Student: The target is a bacterial HypC/HybG/HupF family hydrogenase formation chaperone: MCLAVPMRLIKFEGVNGIAEIDGVKRNVNLSFIENPEIGDYLIIHAGFAIQKLDEKEAMENIRLIKEMWEMQ

The starting antibody Fv, numbered sequentially along each chain, is: VH: EVQLVQSGAEVKKPGASVKVSCKASGYSFTDYAYHWVRQAPGQGLEWIGYIDPELDKITYRRKFQGRVTMTADTSTSTVYMELSSLRSEDTAVYYCARTEFLDDGVYVIAYWGQGTLVTVSS VL: DVQVTQSPSSLSASVGDRVTITCRSSQSLDLFPFLVSLSWYLHKPGKAPQLLIYETSNRASGVPDRFSGSGSGTDFTLTISSLQPEDFATYYCQQLLPGTTTFGQGTKVEIK

Predicted complex (target, then binder):
């Protein structure tokens, strides 16, 4: 089972981006994202950014996921 | 050539503080994150926390929260870790280590300093 | 804190032996496959730790073919197919999670 986690785009060149959550950085493919910008929150699935989230939704999702990690 | 050179051994009394430095060379200092890891005698490796100058972010392991402070000085390419209120169980070799972002998009701790022995004794 | 547990804590072996070290995570890495990784390190006294395996099964640059990693879920294995004199050391698994990382307690591999 795989959970989708929003990650923040911190840099990119063309369709090759680097996204981050809480110190974990990953290469992400931006081919499906229109007009990517540094600071965007992205839903990542199988290494691809598939959707932008607004900041409020992203922060709430991040908070909930961290609570899952802390409770375990 | 990537190098991380740490400050020399320290001997401290209980209740004191120690500040260990880790000078980076051979690469762009701010492109990477730096971890601190220690090994007490007869024990395994224990993660303390990290500082990421690129993200301007610092995270401490909960056990050390309130006693550890990590800083970075970009002008000297040096990271620091300060541990206060020292106890005998803080006696350990302290390592700084740099991350590497490998070609398949994996963030790993790849390059380590030589270690700094901190001895806390009454 | 998240825990990873290694087995065995130590072992004695001869040059040429096949050595297997296991690492068990308290949580399945399958829940967070993109965000969680497991790595293996070699550490000798007086030297800095050395990365051997990252992302479960990838050898780091310059690491000989005799080192291999495998596993999924909660159970992971480092295998040395034919132990060499330079392989006597302590081995650590390491689990990376967002906001934290954890090392196993180590496995000391000694010459018989």
């Amino acid at each position: 089972m795989c959970l989708a986690v929003p990650m923040r785009l911190i840099k990119f060149e063309g369709v090759n981006g680097i996204a981050e959550i809480d110190g974990v950085k990953r290469n992400v493919n931006l081919s499906f994202i229109e007009n990517p910008e540094i600071g965007d929150y992205l839903i990542i699935h199988a290494g691809f950014a598939i959707q932008k989230l607004d900041e409020k939704e992203a922060m709430e999702n991040i908070r909930l996921i961290k609570e899952m990690w802390e409770m375990q | 050539e990537v190098q991380l050179v740490q400050s020399g051994a320290e001997v401290k009394k209980p209740g004191a503080s120690v500040k260990v430095s880790c000078k980076a060379s051979g690469y762009s200092f701010t492109d990477y994150a730096y971890h601190w890891v220690r090994q007490a005698p007869g024990q395994g490796l224990e993660w303390i926390g990290y500082i990421d100058p690129e993200l301007d972010k610092i995270t401490y392991r909960r056990k050390f929260q309130g006693r550890v402070t990590m800083t970075a000085d970009t002008s000297t390419s040096t990271v620091y870790m300060e541990l206060s209120s020292l106890r005998s169980e803080d006696t350990a070799v302290y390592y700084c280590a740099r991350t590497e972002f490998l070609d398949d998009g994996v963030y790993v701790i790849a390059y380590w300093g030589q270690g700094t022995l901190v001895t806390v004794s009454s | 804190d998240v825990q990873v547990t290694q087995s065995p804590s130590s072992l004695s072996a001869s040059v040429g032996d096949r050595v297997t070290i296991t690492c068990r995570s308290s949580q399945s890495l399958d829940l967070f496959p993109f965000l969680v990784s497991l790595s293996w390190y070699l550490h000798k006294p007086g030297k800095a730790p050395q990365l051997l395996i990252y992302e479960t099964s990838n050898r780091a640059s310059g690491v000989p073919d005799r080192f291999s990693g495998s596993g999924s879920g909660t159970d992971f294995t480092l295998t040395i197919s034919s132990l060499q004199p330079e392989d006597f050391a302590t081995y650590y698994c390491q689990q990376l999670l967002p906001g934290t990382t954890t090392f196993g307690q180590g496995t000391k591999v000694e010459i018989k």

Tutor: Every structure and change in binding here is predicted, not measured.

Student: If we mutate VH Tyr107 to Asp, does the binder hold on any differently?

Tutor: Yes, it is predicted to hold better, and becomes the current lead. In CDR-H3, the tyrosine only grazes target Lys25, whereas aspartate forms a backbone-to-backbone hydrogen bond with it. A negative charge may also suit that lysine.

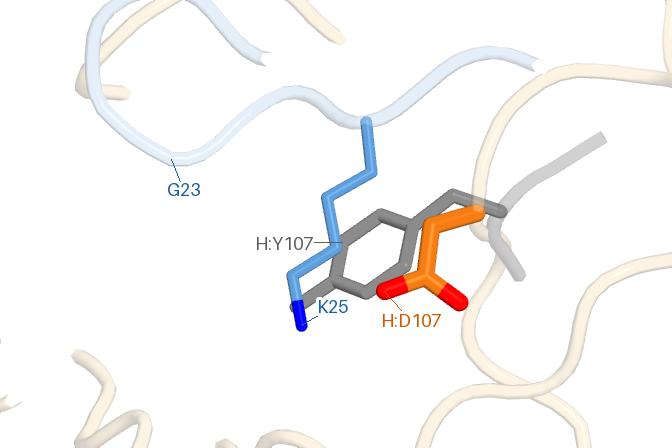
VH Tyr107 to Asp by target Gly23 and Lys25, with the old side chain gray, the new orange and the target blue. Each close-up shows one of several predicted models, with close polar atoms joined by dashes; the text goes by what most predictions agree on, which may be fewer bonds.

Student: What's the outcome of VH Leu55 to Val with VL Phe34 to Glu?

Tutor: A predicted improvement, so both carry forward. VH Val55 keeps only target Ile10 of leucine's partners. VL Glu34 trades some hydrophobic packing for a salt bridge to target Arg26, which VL Glu55 gives up, and hydrogen bonds to the target backbone at Ala46 and Gly47. That polar fit may help, but neither mutation is tested alone.

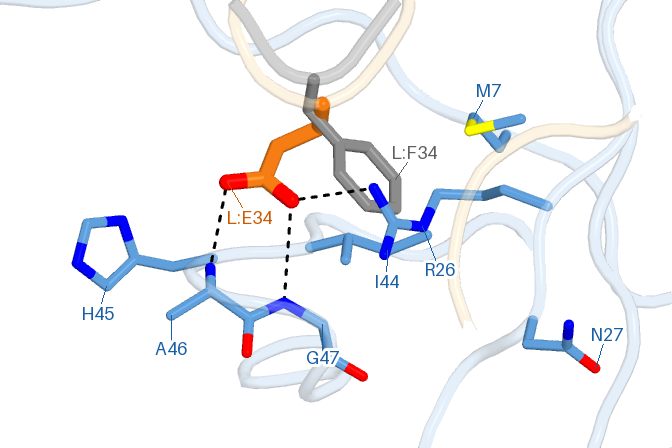
VL Phe34 to Glu by target Arg26, Ala46 and Gly47.

Student: Does VH Phe101 to Trp leave affinity intact?

Tutor: No, predicted affinity drops. Both rings lie against target Ile18, Lys25, Arg26 and Asn27, but VH Asp103 loses its hydrogen bond to that asparagine. Perhaps the larger ring nudges the loop.

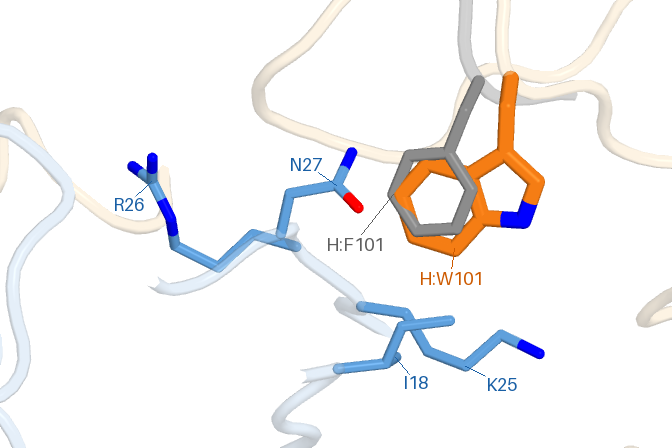
VH Phe101 to Trp by target Ile18 and Asn27.

Student: Weaker or stronger: VH Tyr50 to Lys with VL Leu35 to Tyr?

Tutor: Weaker, by prediction. VH Lys50 still hydrogen-bonds to target Gly23 but lacks the ring's packing there and against Asp22. VL Tyr35 keeps leucine's contacts and adds a hydrogen bond to target Val5. Either mutation could be responsible.

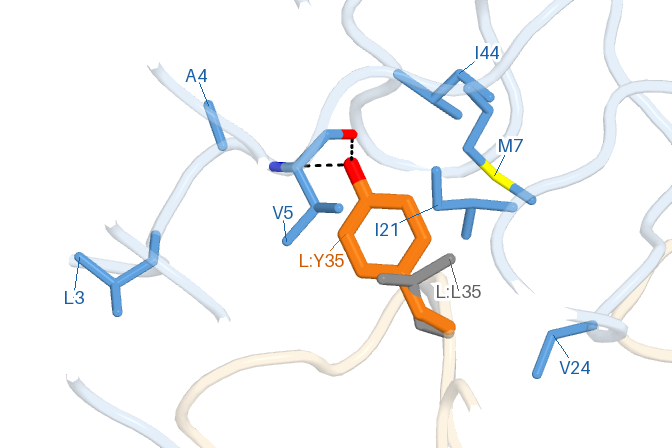
VL Leu35 to Tyr by target Val5 and Met7.

Student: Is VH Tyr32 to Phe better, worse or a tie?

Tutor: A predicted tie, so the current lead stays. The tyrosine has no stable target contact and phenylalanine merely brushes target Lys25, so the hydroxyl seems dispensable.

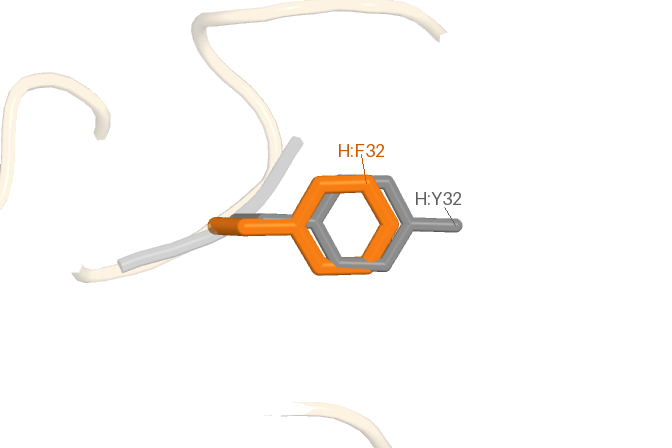
VH Tyr32 to Phe, with no target residue near enough to draw.

Student: Would VL Leu35 to Phe be preferred over the current lead?

Tutor: No, neither is expected to bind better. Both side chains touch target Val5 and Met7, and the ring also reaches Trp69. This hydrophobic patch apparently accepts either.

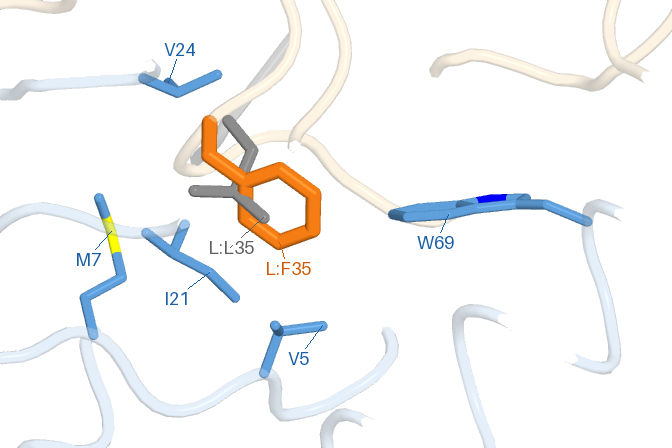
VL Leu35 to Phe by target Val5, Met7 and Trp69.

Student: With VH Lys57 to Arg and VL Gly99 to Tyr, does the grip change?

Tutor: Not really; modelled binding is about the same, and neither is kept. VH Arg57 retains the salt bridge to target Glu20 and adds one to Asp22. VL Tyr99 keeps glycine's backbone bond to target Asp22 while packing against it, Ile21, Lys66 and Trp69. Extra contacts need not bring a gain.

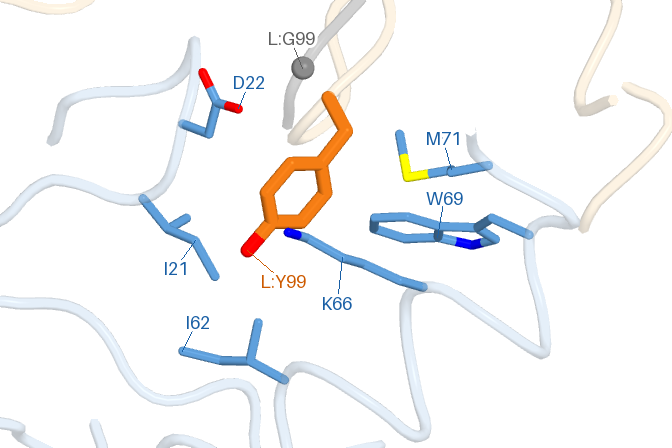
VL Gly99 to Tyr by target Ile21, Asp22, Lys66 and Trp69.

Student: What comes of VH Gly105 to Trp with VL Gly99 to His?

Tutor: A large predicted reduction. VH Trp105 leans on target Arg26 but loses glycine's backbone bond to Asn27. VH Phe101 and VH Asp103 also leave that asparagine, though VH Asp104 picks it up. VL His99 keeps the bond to target Asp22, so I suspect the rearranged CDR-H3, without proof from this pair.

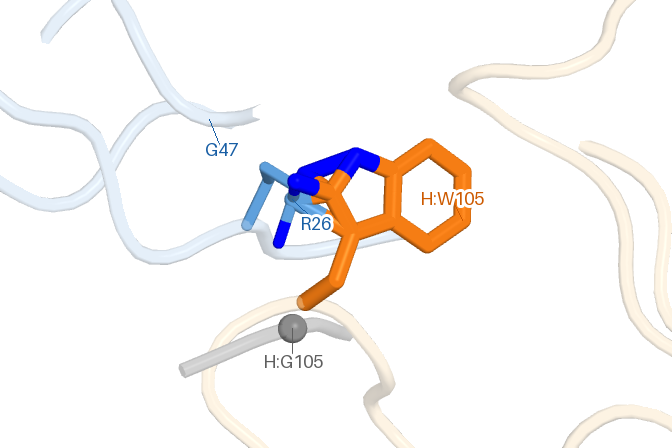
VH Gly105 to Trp by target Arg26 and Gly47.

Student: Does affinity survive VH Gly105 to Thr alone?

Tutor: No, computed affinity falls. The backbone bond to target Asn27 disappears again, and threonine only skims the target. The loop probably needs glycine's small size or flexibility here.

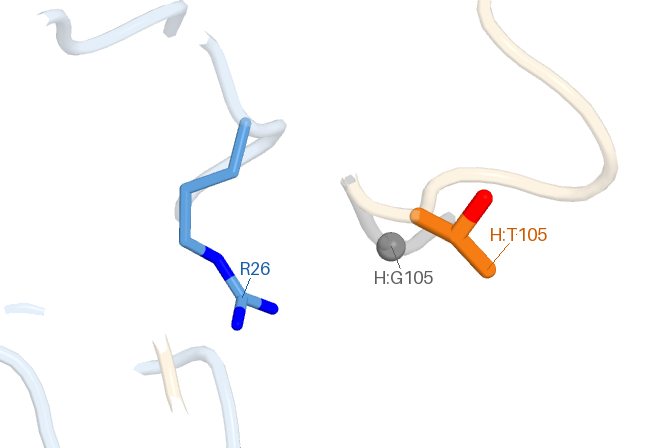
VH Gly105 to Thr by target Arg26.

Student: Is the mutant with VH Asp107 to Gln and VL Glu34 to Phe weaker or stronger?

Tutor: It is predicted to be weaker. VH Gln107 exchanges the backbone bond with target Lys25 for a hydrogen bond to Gly23. VL Phe34 regains its packing but loses the salt bridge to target Arg26 and the bonds to Ala46 and Gly47. Either loss could matter.

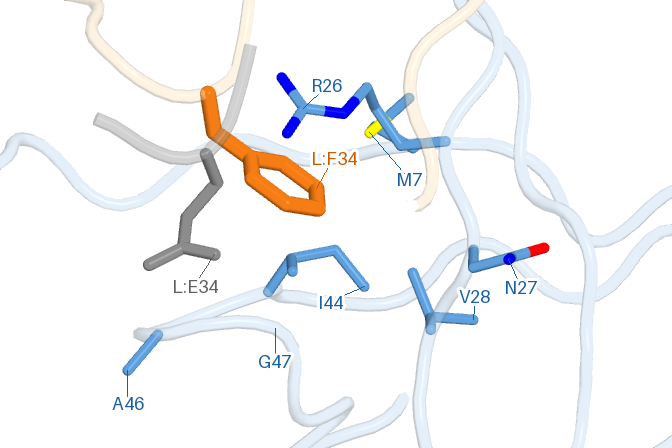
VL Glu34 to Phe by target Met7, Arg26 and Ile44.

Student: Better, worse or tie: VH Pro53 to Leu with VL Gln27 to His?

Tutor: Better in the predictions, making this the current lead. VL His27 replaces a hydrogen bond to target Gln72 with one to the Trp69 backbone, and rests against both residues. VL Leu35 and VL Leu97 now reach that tryptophan too. Neither residue at VH 53 steadily touches the target, though removing proline could help indirectly.

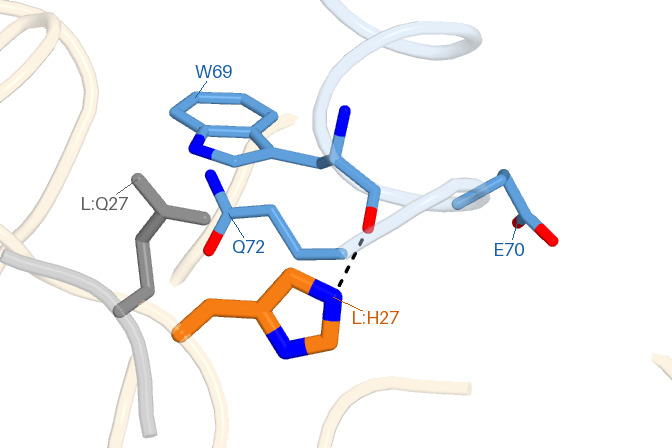
VL Gln27 to His by target Trp69 and Gln72.

Student: Would VH Tyr50 to Gly with VH Val55 to Leu be preferred?

Tutor: No, the current lead is expected to bind better. Glycine loses tyrosine's hydrogen bond and packing at target Gly23, while leucine extends beyond target Ile10 to Glu20 and Lys25. The missing ring is a plausible cause, but isn't isolated.

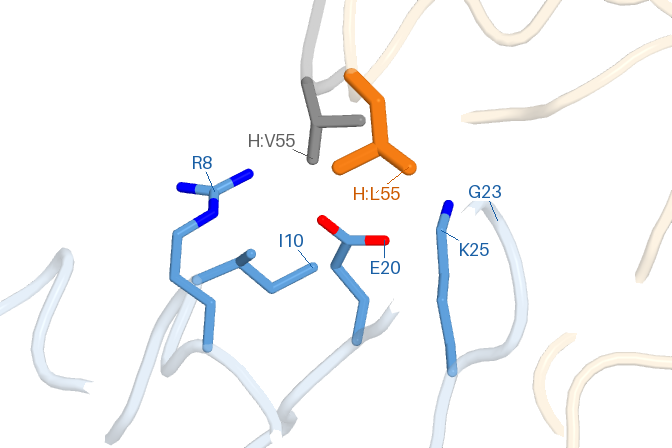
VH Val55 to Leu by target Ile10, Glu20 and Lys25.

Student: If we swap in VH Val106 to Ile and VL Ser37 to Pro, is the hold different?

Tutor: Not appreciably in the model, so neither carries forward. Valine and isoleucine alike just brush target Lys25 and Arg26, and neither serine nor proline makes a lasting target contact.

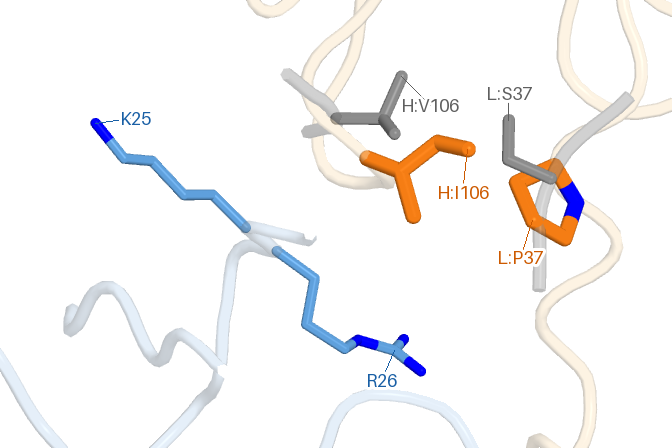
VH Val106 to Ile and VL Ser37 to Pro, with target Lys25 and Arg26.

Student: What's the result of VL Phe32 to Gln with VL Ser37 to Pro?

Tutor: A reduction in predicted binding. Glutamine hydrogen-bonds to the target's Val5 backbone but abandons the ring's packing against helical Ile65, Met68 and Trp69. The proline, still without steady contact, is tolerated in the previous mutant, so lost hydrophobic packing is the likelier cause.

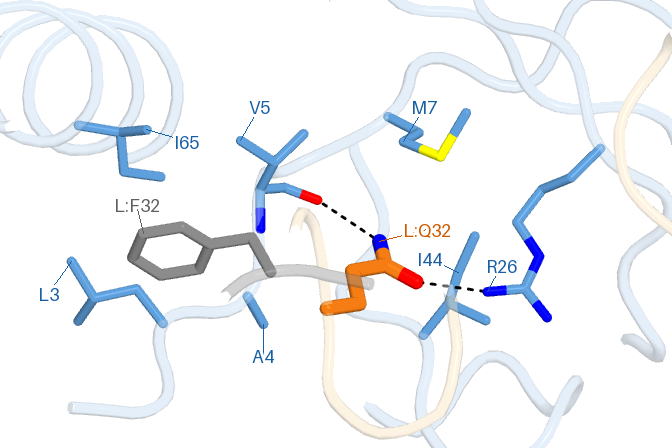
VL Phe32 to Gln by target Val5 and Ile65.

Student: Do VH Phe101 to Thr and VL Ser28 to Asp leave affinity intact?

Tutor: No, modelled affinity drops. Threonine loses all the ring's contacts, and CDR-H3's backbone pairing with target Lys25 and Asn27 breaks, although VH Asp103 regains its bond to the latter. VL Asp28 loses serine's bond to target Gln72. Given the tryptophan result, phenylalanine may be the best-fitting size, though both mutations could contribute.

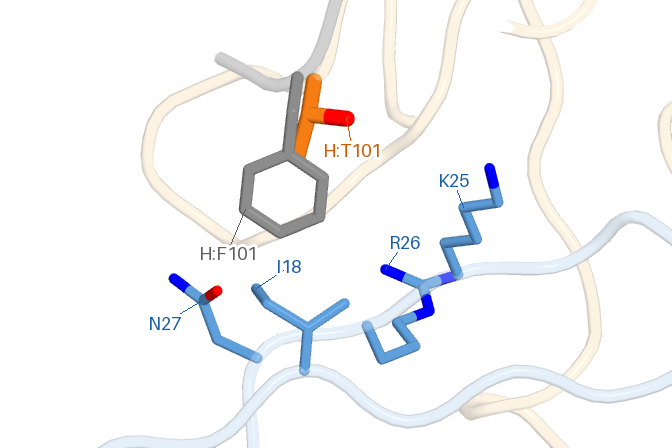
VH Phe101 to Thr by target Ile18, Lys25 and Asn27.

Student: Weaker or stronger: VH Asp52 to Leu with VL Glu34 to Val?

Tutor: Far weaker, as computed. Leucine removes a like-charge encounter with target Glu20, but also the salt bridge to Lys25. Valine touches target Arg26 but loses Ile44 and the bond to Ala46. CDR-H3's backbone pairing breaks too, suggesting the disruption spreads.

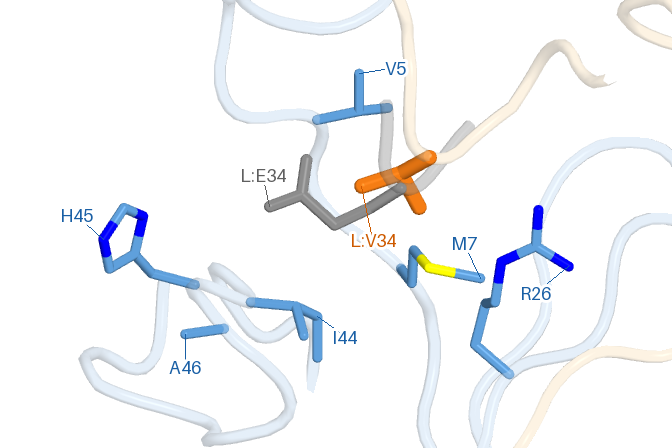
VL Glu34 to Val by target Arg26, Ile44 and Ala46.

Student: How would you tag VH Asp52 to Gln with VL Glu34 to Tyr: better, worse or tie?

Tutor: Worse, by prediction. Glutamine hydrogen-bonds to target Glu20 but forfeits the Lys25 salt bridge. Tyrosine packs more widely and bonds to the target backbone at Asn27, losing the bonds at Arg26 and Ala46. Again two acids are removed near basic target residues, which may explain the decline.

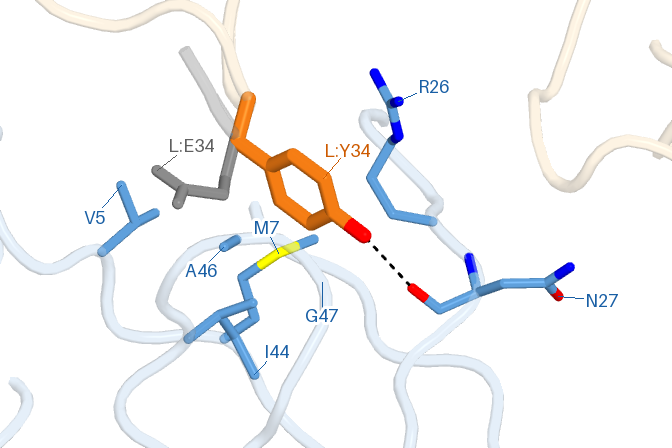
VL Glu34 to Tyr by target Arg26, Asn27 and Ala46.

Student: Which design ranks highest overall?

Tutor: The current lead, carrying VH Pro53 to Leu, VH Leu55 to Val, VH Tyr107 to Asp, VL Gln27 to His and VL Phe34 to Glu. Its predicted binding is far better than the start's, with moderate confidence in the interface. Its sequence is: VH: EVQLVQSGAEVKKPGASVKVSCKASGYSFTDYAYHWVRQAPGQGLEWIGYIDLEVDKITYRRKFQGRVTMTADTSTSTVYMELSSLRSEDTAVYYCARTEFLDDGVDVIAYWGQGTLVTVSS VL: DVQVTQSPSSLSASVGDRVTITCRSSHSLDLFPELVSLSWYLHKPGKAPQLLIYETSNRASGVPDRFSGSGSGTDFTLTISSLQPEDFATYYCQQLLPGTTTFGQGTKVEIK

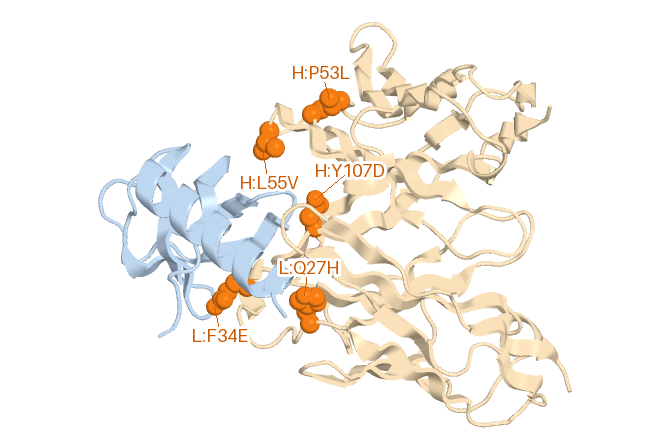
The final complex, target pale blue and binder pale orange, with mutated side chains as orange spheres.

Student: What does this target want from a binder?

Tutor: The predictions favor acids around the target's basic Lys11, Lys25 and Arg26: VH Asp52, VH Glu54, VH Asp107, VL Glu34 and VL Glu55, though only VH Asp107 is tested alone. They favor CDR-H3 pairing with the target strand through the backbones of VH Gly105 and VH Asp107, with VH Phe101 alongside and VH Tyr50 against target Gly23. The target helix around Trp69 appears to suit rings and hydrophobic side chains, including VL His27, VL Phe32, VL Leu35 and VL Leu97.

They argue against enlarging VH Gly105 or resizing VH Phe101 and, on the evidence of paired mutations, against losing the rings at VH 50 and VL 32 or the acids at VH 52 and VL 34.